Designing a nanobody against a phage tail assembly chaperone

A glutamate juts from a helix of the Rhodobacterales phage tail assembly chaperone protein (E, or 41 or 14), and the starting nanobody meets it with a tyrosine, a serine and an arginine from its CDR2 loop. Every structure and binding outcome here comes from computation, not measurement.

Target sequence: MDLPIEVKLTRPVVVNEQTYDKLAFDEPDLDAQIAYAELEASFPKPKMVKQSDGSELAVHSPITAAKVNRFWLARLSGVSEAVVGKIKDSDLEAVNAAAEAILGFKEGKGEGAGSGNEPPAK

Starting nanobody: QVQLVESGGGLVQPGGSLRLSCAASGFTFGVYEMIWVRQAPGKGPEWIAYIGASGRDYRDDSTKGRFTISRDNAKNTLYLQMTSLKPEDTALYYCARSGFSDPNKYYRGPGTQVTVSS

The predicted pose of the binder on its target:
């Protein structure tokens, strides 16, 4: 996998008179890991969602999940959260795919970089 | 490729102890939230313990005081220390990692069997 992974935005973003029509995603550094640990410590306790069979899963609120997503997109691309917060829905799949490829999140089957987008949950 | 491999299960008497390990590879372990989940025969999955990237942890009330979750990021390993084991703790135990861009998705290993029986 060649880094950085460049993603062109079909809907450019303007922040502080700067236009962003592409983002480049690269591996996180130690500062990003430290900052994430501090951010994660500040979130409310995940809610334990009880299933009808009595099982429980830890679930973050949609707001917390969105903040996690915005944090990592900003840190991996080097742009501010203000820029990331303005990315349009039509571009989110592509930027999230780039970020997930960088942190090594794939189904555990392939030998190479790239490919299947399917979550392992089912 | 992402892998989670649990170990440390086995047959143990009531009142006994076990330490489960979850070896992680293929991803940056320290930035993910991790959980232990168990599934007894004929039951749905049951969340047991959570540990965040910050090291903060939470445990299910039913195992409070008996189970402790911890992580060693230098060894890419998650642990579950279990004490005062009871027959109702008999289950397949597996670790799960949060999703990166969606922390509410979980990716699990194949699990390790814990059987508590006289």
């Amino acid at each position: 996998m060649d880094l950085p992974i460049e993603v062109k935005l079909t809907r450019p973003v303007v922040v502080n008179e700067q236009t962003y029509d592409k983002l480049a995603f690269d591996e996180p550094d130690l500062d990003a890991q430290i900052a994430y640990a501090e951010l994660e410590a500040s979130f409310p306790k995940p809610k334990m969602v009880k299933q009808s069979d009595g099982s429980e899963l830890a679930v973050h609120s949609p707001i917390t999940a969105a903040k996690v997503n915005r944090f990592w997109l900003a840190r991996l691309s080097g742009v501010s959260e203000a820029v990331v917060g303005k990315i349009k829905d039509s571009d989110l799949e592509a930027v999230n795919a780039a970020a997930e490829a960088i942190l090594g999140f794939k189904e555990g089957k392939g030998e190479g970089a790239g490919s299947g987008n399917e979550p392992p949950a089912k | 490729q992402v892998q989670l491999v649990e170990s440390g299960g086995g047959l143990v008497q009531p009142g006994g102890s076990l330490r489960l390990s979850c070896a992680a590879s293929g991803f940056t372990f320290g930035v993910y939230e991790m959980i232990w989940v168990r599934q007894a025969p004929g039951k749905g999955p049951e969340w047991i313990a959570y540990i965040g990237a910050s090291g903060r942890d939470y445990r299910d009330d039913s195992t409070k005081g008996r189970f402790t979750i911890s992580r060693d990021n230098a060894k890419n390993t998650l642990y579950l220390q279990m004490t005062s084991l009871k027959p109702e703790d008999t289950a397949l135990y597996y670790c799960a990692r949060s999703g990166f861009s969606d922390p509410n998705k979980y990716y699990r290993g194949p699990g390790t069997q814990v059987t508590v029986s006289s």

Numbering runs sequentially along each chain, not by an antibody scheme. Residues belong to the nanobody unless marked as the target's. Each candidate is built on the current lead and compared with it.

1. Problem: Does the Y32F/G99R variant lose affinity for the target? Solution: No, it is predicted to gain affinity. In CDR1, Y32 only grazes target L103 and F105, whereas F32 rests against L103. Shedding the hydroxyl plausibly suits this greasy neighbour. Position 99 in CDR3 makes no lasting contact before or after, but the pose shifts, so neither mutation can claim the credit alone. Both carry forward.

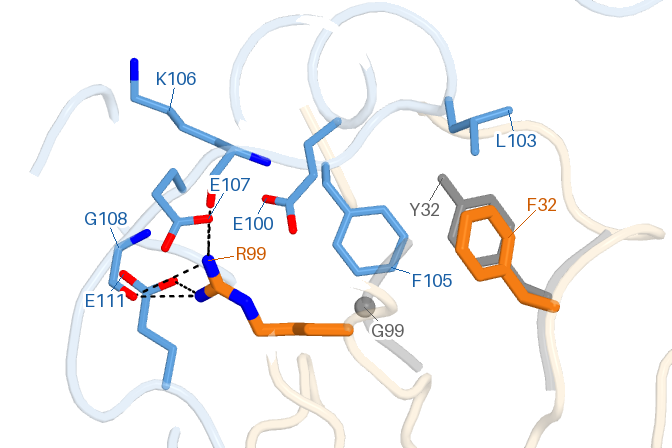
Y32F/G99R near target E100, L103 and F105, with old side chains gray, new ones orange and target residues blue. In every panel, a dashed line is a polar contact in that particular model; the text follows the consensus of the predictions, so the two can differ.

2. Problem: Should I expect Y50R/R97K to boost binding? Solution: No, expect little change. In CDR2, Y50 hydrogen-bonds to target E40 and lies against target P46 and H60. R50 instead hydrogen-bonds to H60 and the backbone of target A58, while K97 keeps the contact R97 has with target F105. The pose shifts, and the new contacts may roughly repay the old. The current lead stays.

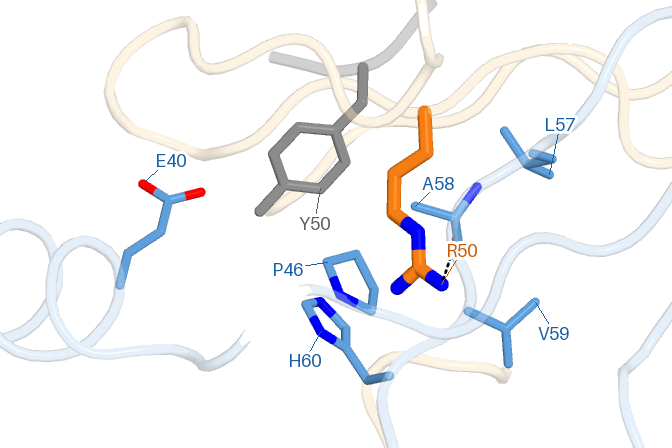
Y50R among target E40, P46, A58 and H60.

3. Problem: Does Y58R/F100H improve binding, or is it a liability? Solution: It's a serious predicted liability. Y58 leans on target K45 and P46, and F100 in CDR3 nestles among target W72, A99, E100 and L103. The candidate has no reliable modelled placement, so its contacts are unknown. A polar histidine may suit that largely hydrophobic patch poorly, and an arginine near a target lysine may be repelled.

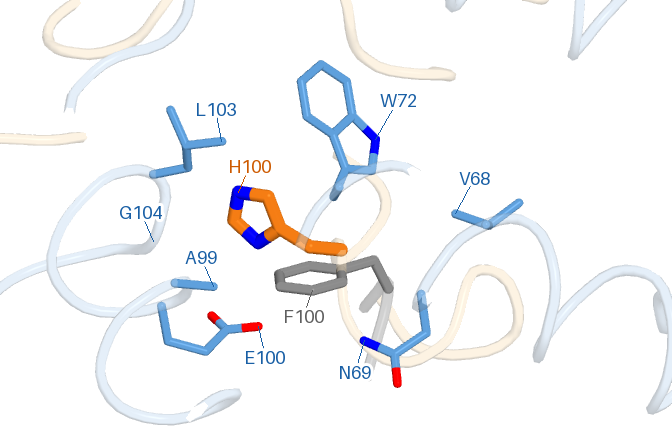
F100H beside target W72, A99, E100 and L103.

4. Problem: What verdict would you give G52R/A53G for binding the target? Solution: Unfavourable; predicted binding drops sharply. G52 sits at the edge of target E40, and A53 touches target Y36. With both mutations, no convincing complex emerges. An arginine near a glutamate sounds attractive, but this stretch of CDR2 may lack room for it, and glycine at 53 removes a methyl group while probably loosening the loop.

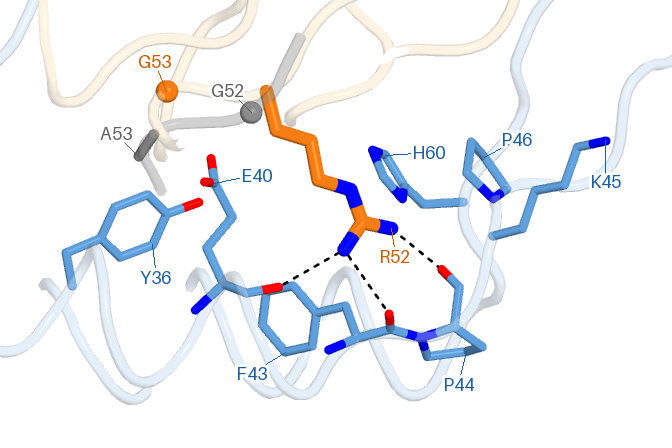
G52R/A53G near target Y36, E40 and F43.

5. Problem: What happens to binding in the S54L/R99N variant? Solution: It likely goes down a long way. S54 hydrogen-bonds to target E40 through both backbone and side chain, and fits against target A37 and A41. L54 keeps only the A37 contact, and nearby R56 loses its salt bridge to E40. N99 merely brushes target E100. The disrupted polar network is the likelier cause, though the mutations are not separated.

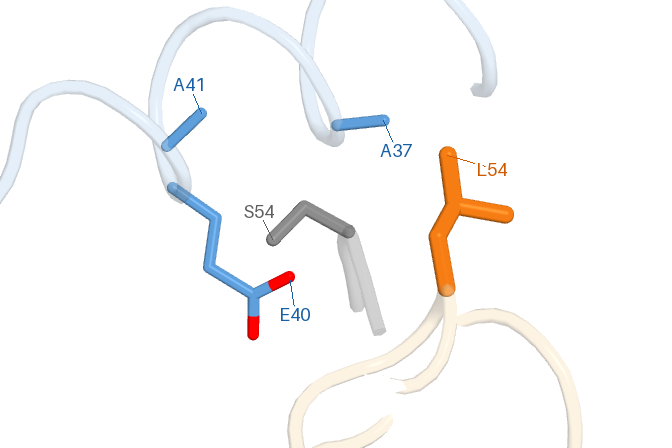
S54L facing target A37, E40 and A41.

6. Problem: Does the T28I/R99G/K105R variant lose affinity for the target? Solution: No, predicted affinity is preserved. In CDR1, I28 keeps threonine's backbone hydrogen bond with target L103 and adds nonpolar contact with target P28 and L103. Positions 99 and 105 have no steady partner either way. The pose shifts and E33 loses its packing against target Y36, perhaps offsetting the gain. The current lead is unchanged.

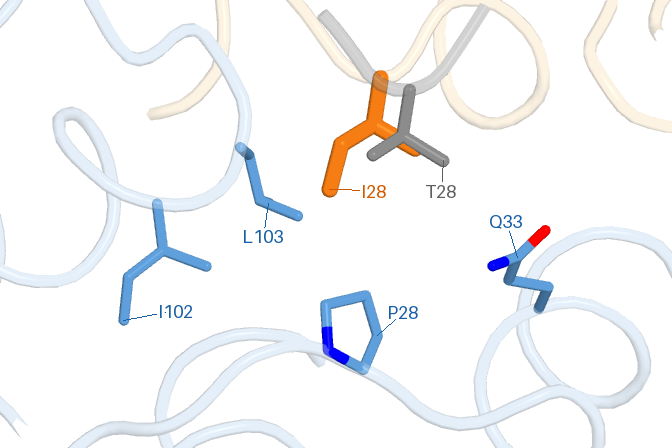
T28I next to target P28 and L103.

7. Problem: Should I expect R56K/R99G/N104D to boost binding? Solution: No, expect a decline. R56 forms a salt bridge with target E40 and hydrogen-bonds to the target backbone at E40, F43 and P44. K56 still reaches the backbone but lacks the salt bridge, suggesting that arginine's broad, branched tip matters beyond its charge. Position 99 remains unengaged and 104 marginal, although the shifted pose also costs CDR3 its contacts with target A65 and V59.

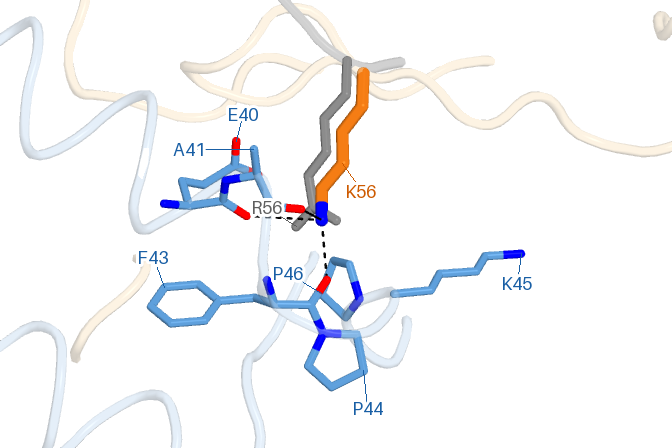
R56K with target E40, A41, F43 and P44.

8. Problem: Does R56I/K105R improve binding, or is it a liability? Solution: It's predicted to be a major liability. The candidate cannot be placed on the target with confidence. Isoleucine's side chain can supply neither R56's salt bridge to target E40 nor its hydrogen bonds. K105 has no stable contact, and K105R also appears in the neutral candidate 6, so suspicion falls on R56I.

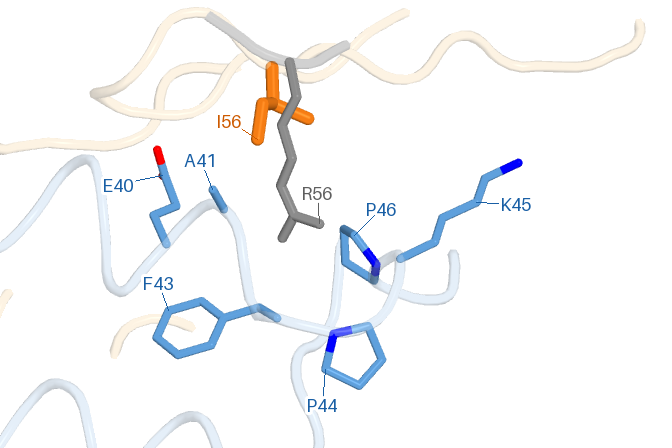
R56I alongside target E40, F43 and P44.

9. Problem: What verdict would you give N104R/Y106Q for binding the target? Solution: Favourable; predicted binding goes up. In CDR3, Y106 lies against target L57 and V59. Q106 contacts target E56 and L57 and hydrogen-bonds to the L57 backbone, a natural job for an amide beside an exposed main chain. Position 104 makes only glancing contacts as either residue. Elsewhere, R97 gains a hydrogen bond to the backbone of target G104. Either mutation may contribute, and both join the current lead.

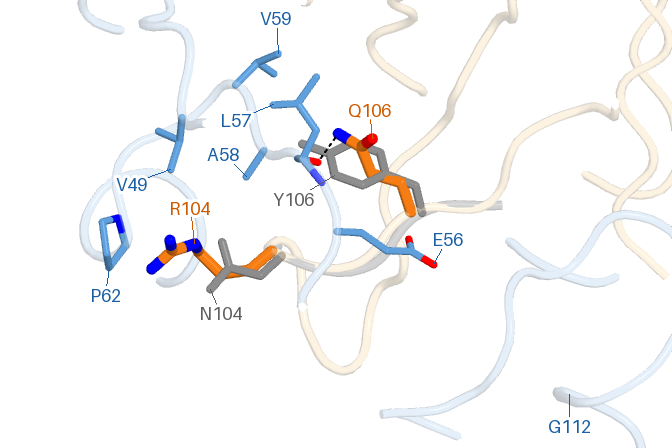
N104R/Y106Q near target E56, L57 and V59.

10. Problem: What happens to binding in the S54I/R104L variant? Solution: It likely falls steeply. No dependable pose is found. Isoleucine removes the hydroxyl that S54 offers target E40 and puts a branched side chain close to the helix. R104 only skims the target in the current lead, which makes position 54 the more plausible source of trouble.

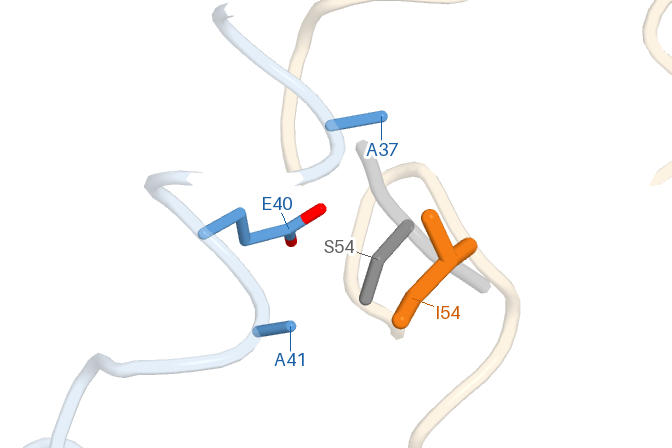
S54I beside target A37, E40 and A41.

11. Problem: Does the S54R/R104P variant lose affinity for the target? Solution: Yes, a large loss is predicted. The bound arrangement is too uncertain to read. Arginine could in principle pair with target E40, but it may be too long for serine's spot against target A37 and A41. Proline at the lightly engaged position 104 could also distort CDR3.

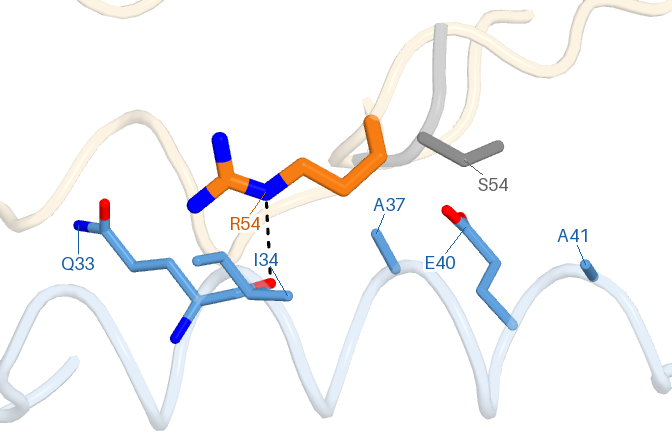
S54R with target Q33, A37, E40 and A41.

12. Problem: Should I expect V31I/R56H to boost binding? Solution: No, expect a steep decline. I31 retains valine's contacts with target Q33 and W72 and also reaches target L103. H56, however, holds on to nothing: the salt bridge to target E40 and the hydrogen bonds to the target backbone vanish, and the pose shifts. Histidine is shorter than arginine and usually neutral, which probably outweighs any benefit in CDR1.

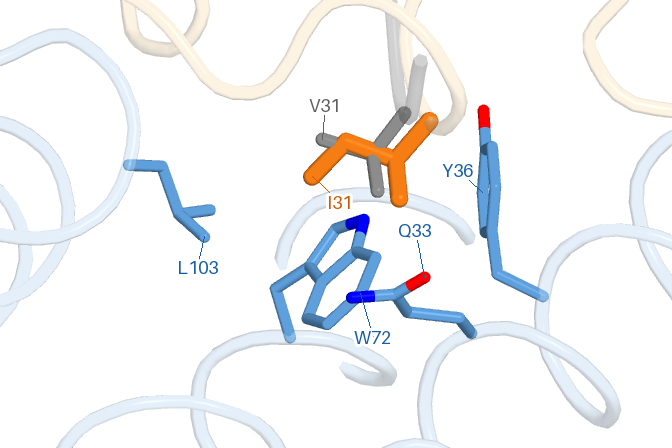
V31I among target Q33, W72 and L103.

13. Problem: Does Y50R/P103L/Y107K improve binding, or is it a liability? Solution: It's a heavy liability in the prediction. R50 gives up tyrosine's hydrogen bond to target E40 and its packing with target P46, V59 and H60. L103 loses proline's contact with target A65. K107 swaps tyrosine's packing on the target's tail for a salt bridge with target E118, apparently too little compensation. Unlike in candidate 2, R50 finds no replacement hydrogen bonds, so its effect seems to depend on context.

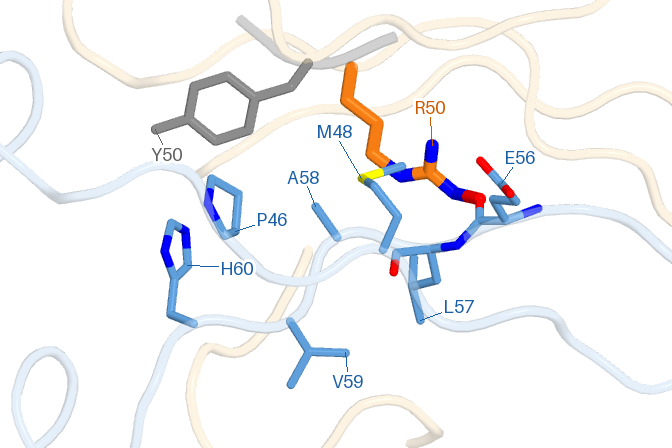
Y50R near target P46, L57, A58, V59 and H60.

14. Problem: What verdict would you give P103Y/Y107V for binding the target? Solution: Unfavourable; modelled binding goes down. Position 103 moves from target A65 to target H60, and position 107 from target E118 and P119 to target E107. As the pose shifts, L4 and G26 lose backbone hydrogen bonds to the target. Proline's rigidity may help shape CDR3, but the smaller side chain at 107 could matter too.

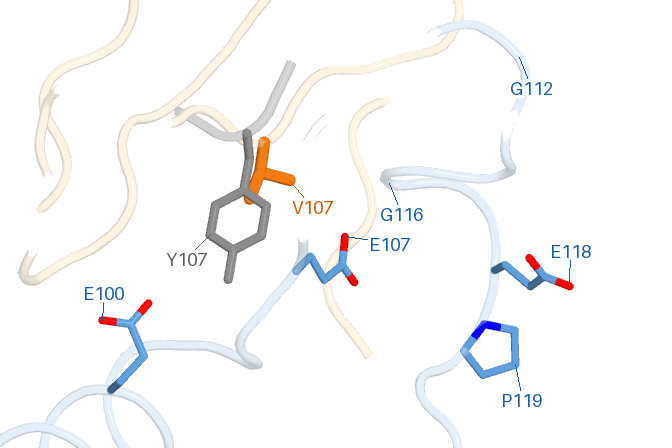
Y107V with target E107, E118 and P119.

15. Problem: What happens to binding in the S54N/R56L variant? Solution: It likely drops a great deal. Both original side chains engage target E40, and without them the candidate has no trustworthy pose. Leucine cannot replace arginine's charge or hydrogen bonds. Asparagine can hydrogen-bond but is bulkier than serine, and this pairing cannot show whether it would be tolerated alone.

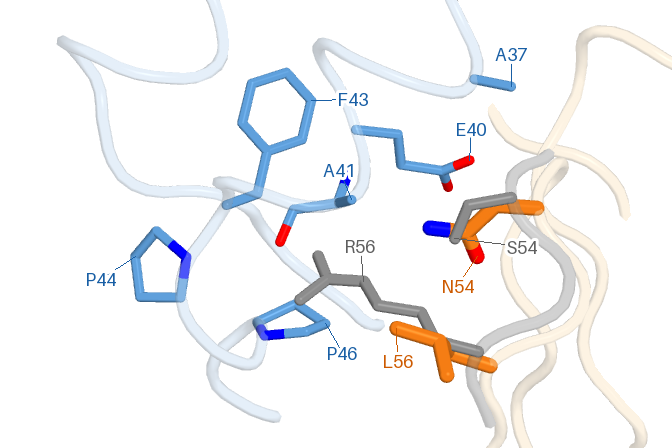
S54N/R56L facing target A37, E40, A41 and F43.

16. Problem: Does the T28I/G30A/R99G variant lose affinity for the target? Solution: No, computed affinity rises. I28 gives up threonine's side-chain hydrogen bond to target L103, keeps the backbone bond and packing there, and reaches target P28. A30 lightly touches target Q33, while G99 forfeits the salt bridge that R99 makes with target E118 in the current lead. Framework residues P45 and E46 gain contacts with target S52 and K50, respectively. T28I and R99G also occur in the neutral candidate 6, so the gain may depend on G30A or on the changed CDR3 background. All three mutations carry forward.

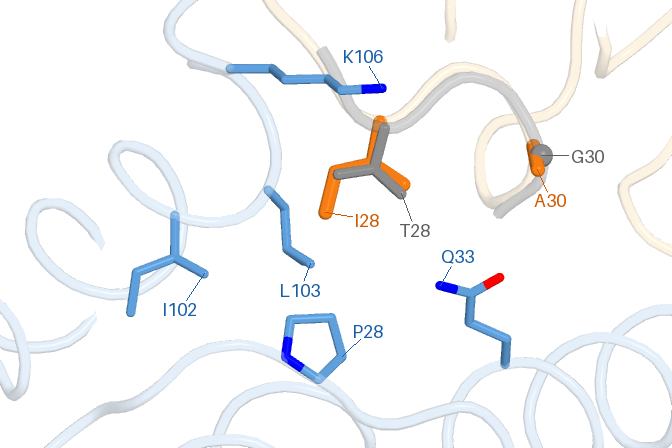
T28I/G30A beside target P28, Q33 and L103.

17. Problem: Should I expect F32Y/S54V/R104M to boost binding? Solution: No, expect a severe decline. In the current lead, F32 meets target L103, S54 bonds to target E40, and R104 rests on target S55. The candidate yields no credible complex to compare. Valine's lack of a hydroxyl is a reasonable suspect, since every candidate that replaces S54 fares badly, though always alongside other mutations.

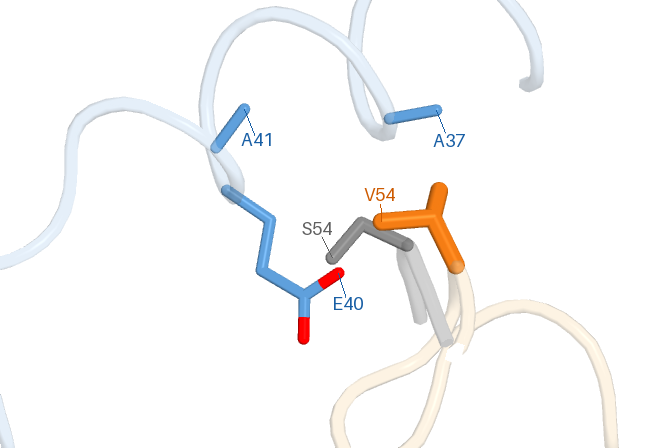
S54V next to target A37, E40 and A41.

The best design is candidate 16, which carries T28I/G30A/Y32F/N104R/Y106Q, with position 99 back to its original glycine. It is predicted to bind far better than the starting nanobody, and its modelled interface is confident.

Final sequence: QVQLVESGGGLVQPGGSLRLSCAASGFIFAVFEMIWVRQAPGKGPEWIAYIGASGRDYRDDSTKGRFTISRDNAKNTLYLQMTSLKPEDTALYYCARSGFSDPRKQYRGPGTQVTVSS

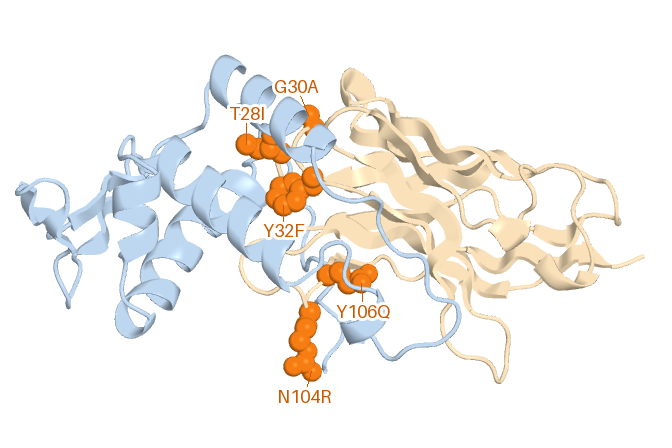
The whole final complex, with the target pale blue, the nanobody pale orange and side chains that differ from the start as orange spheres.

What does this target want from a binder? The predictions favour a precise polar grip on target E40: a small serine at 54 and an arginine at 56 that also reaches the neighbouring target backbone, supported by Y50 and compact residues at 52 and 53. They also favour hydrophobic cover around target L103 and W72, supplied by I28, V31, F32 and F100. Between these regions and the target's L57, the best design keeps Y58 against target K45 and P46, P103 against target A65, and a glutamine at 106 that hydrogen-bonds to the L57 backbone.

Because the mutations come in groups, the warnings are inferences. The predictions argue against enlarging S54, replacing R56 even with lysine, crowding position 52, or trading the aromatics at 58 and 100 for more polar residues. Extra positive charge is no shortcut, even beside a glutamate. The expected gains come from adjusting CDR1 and CDR3 while leaving CDR2 intact.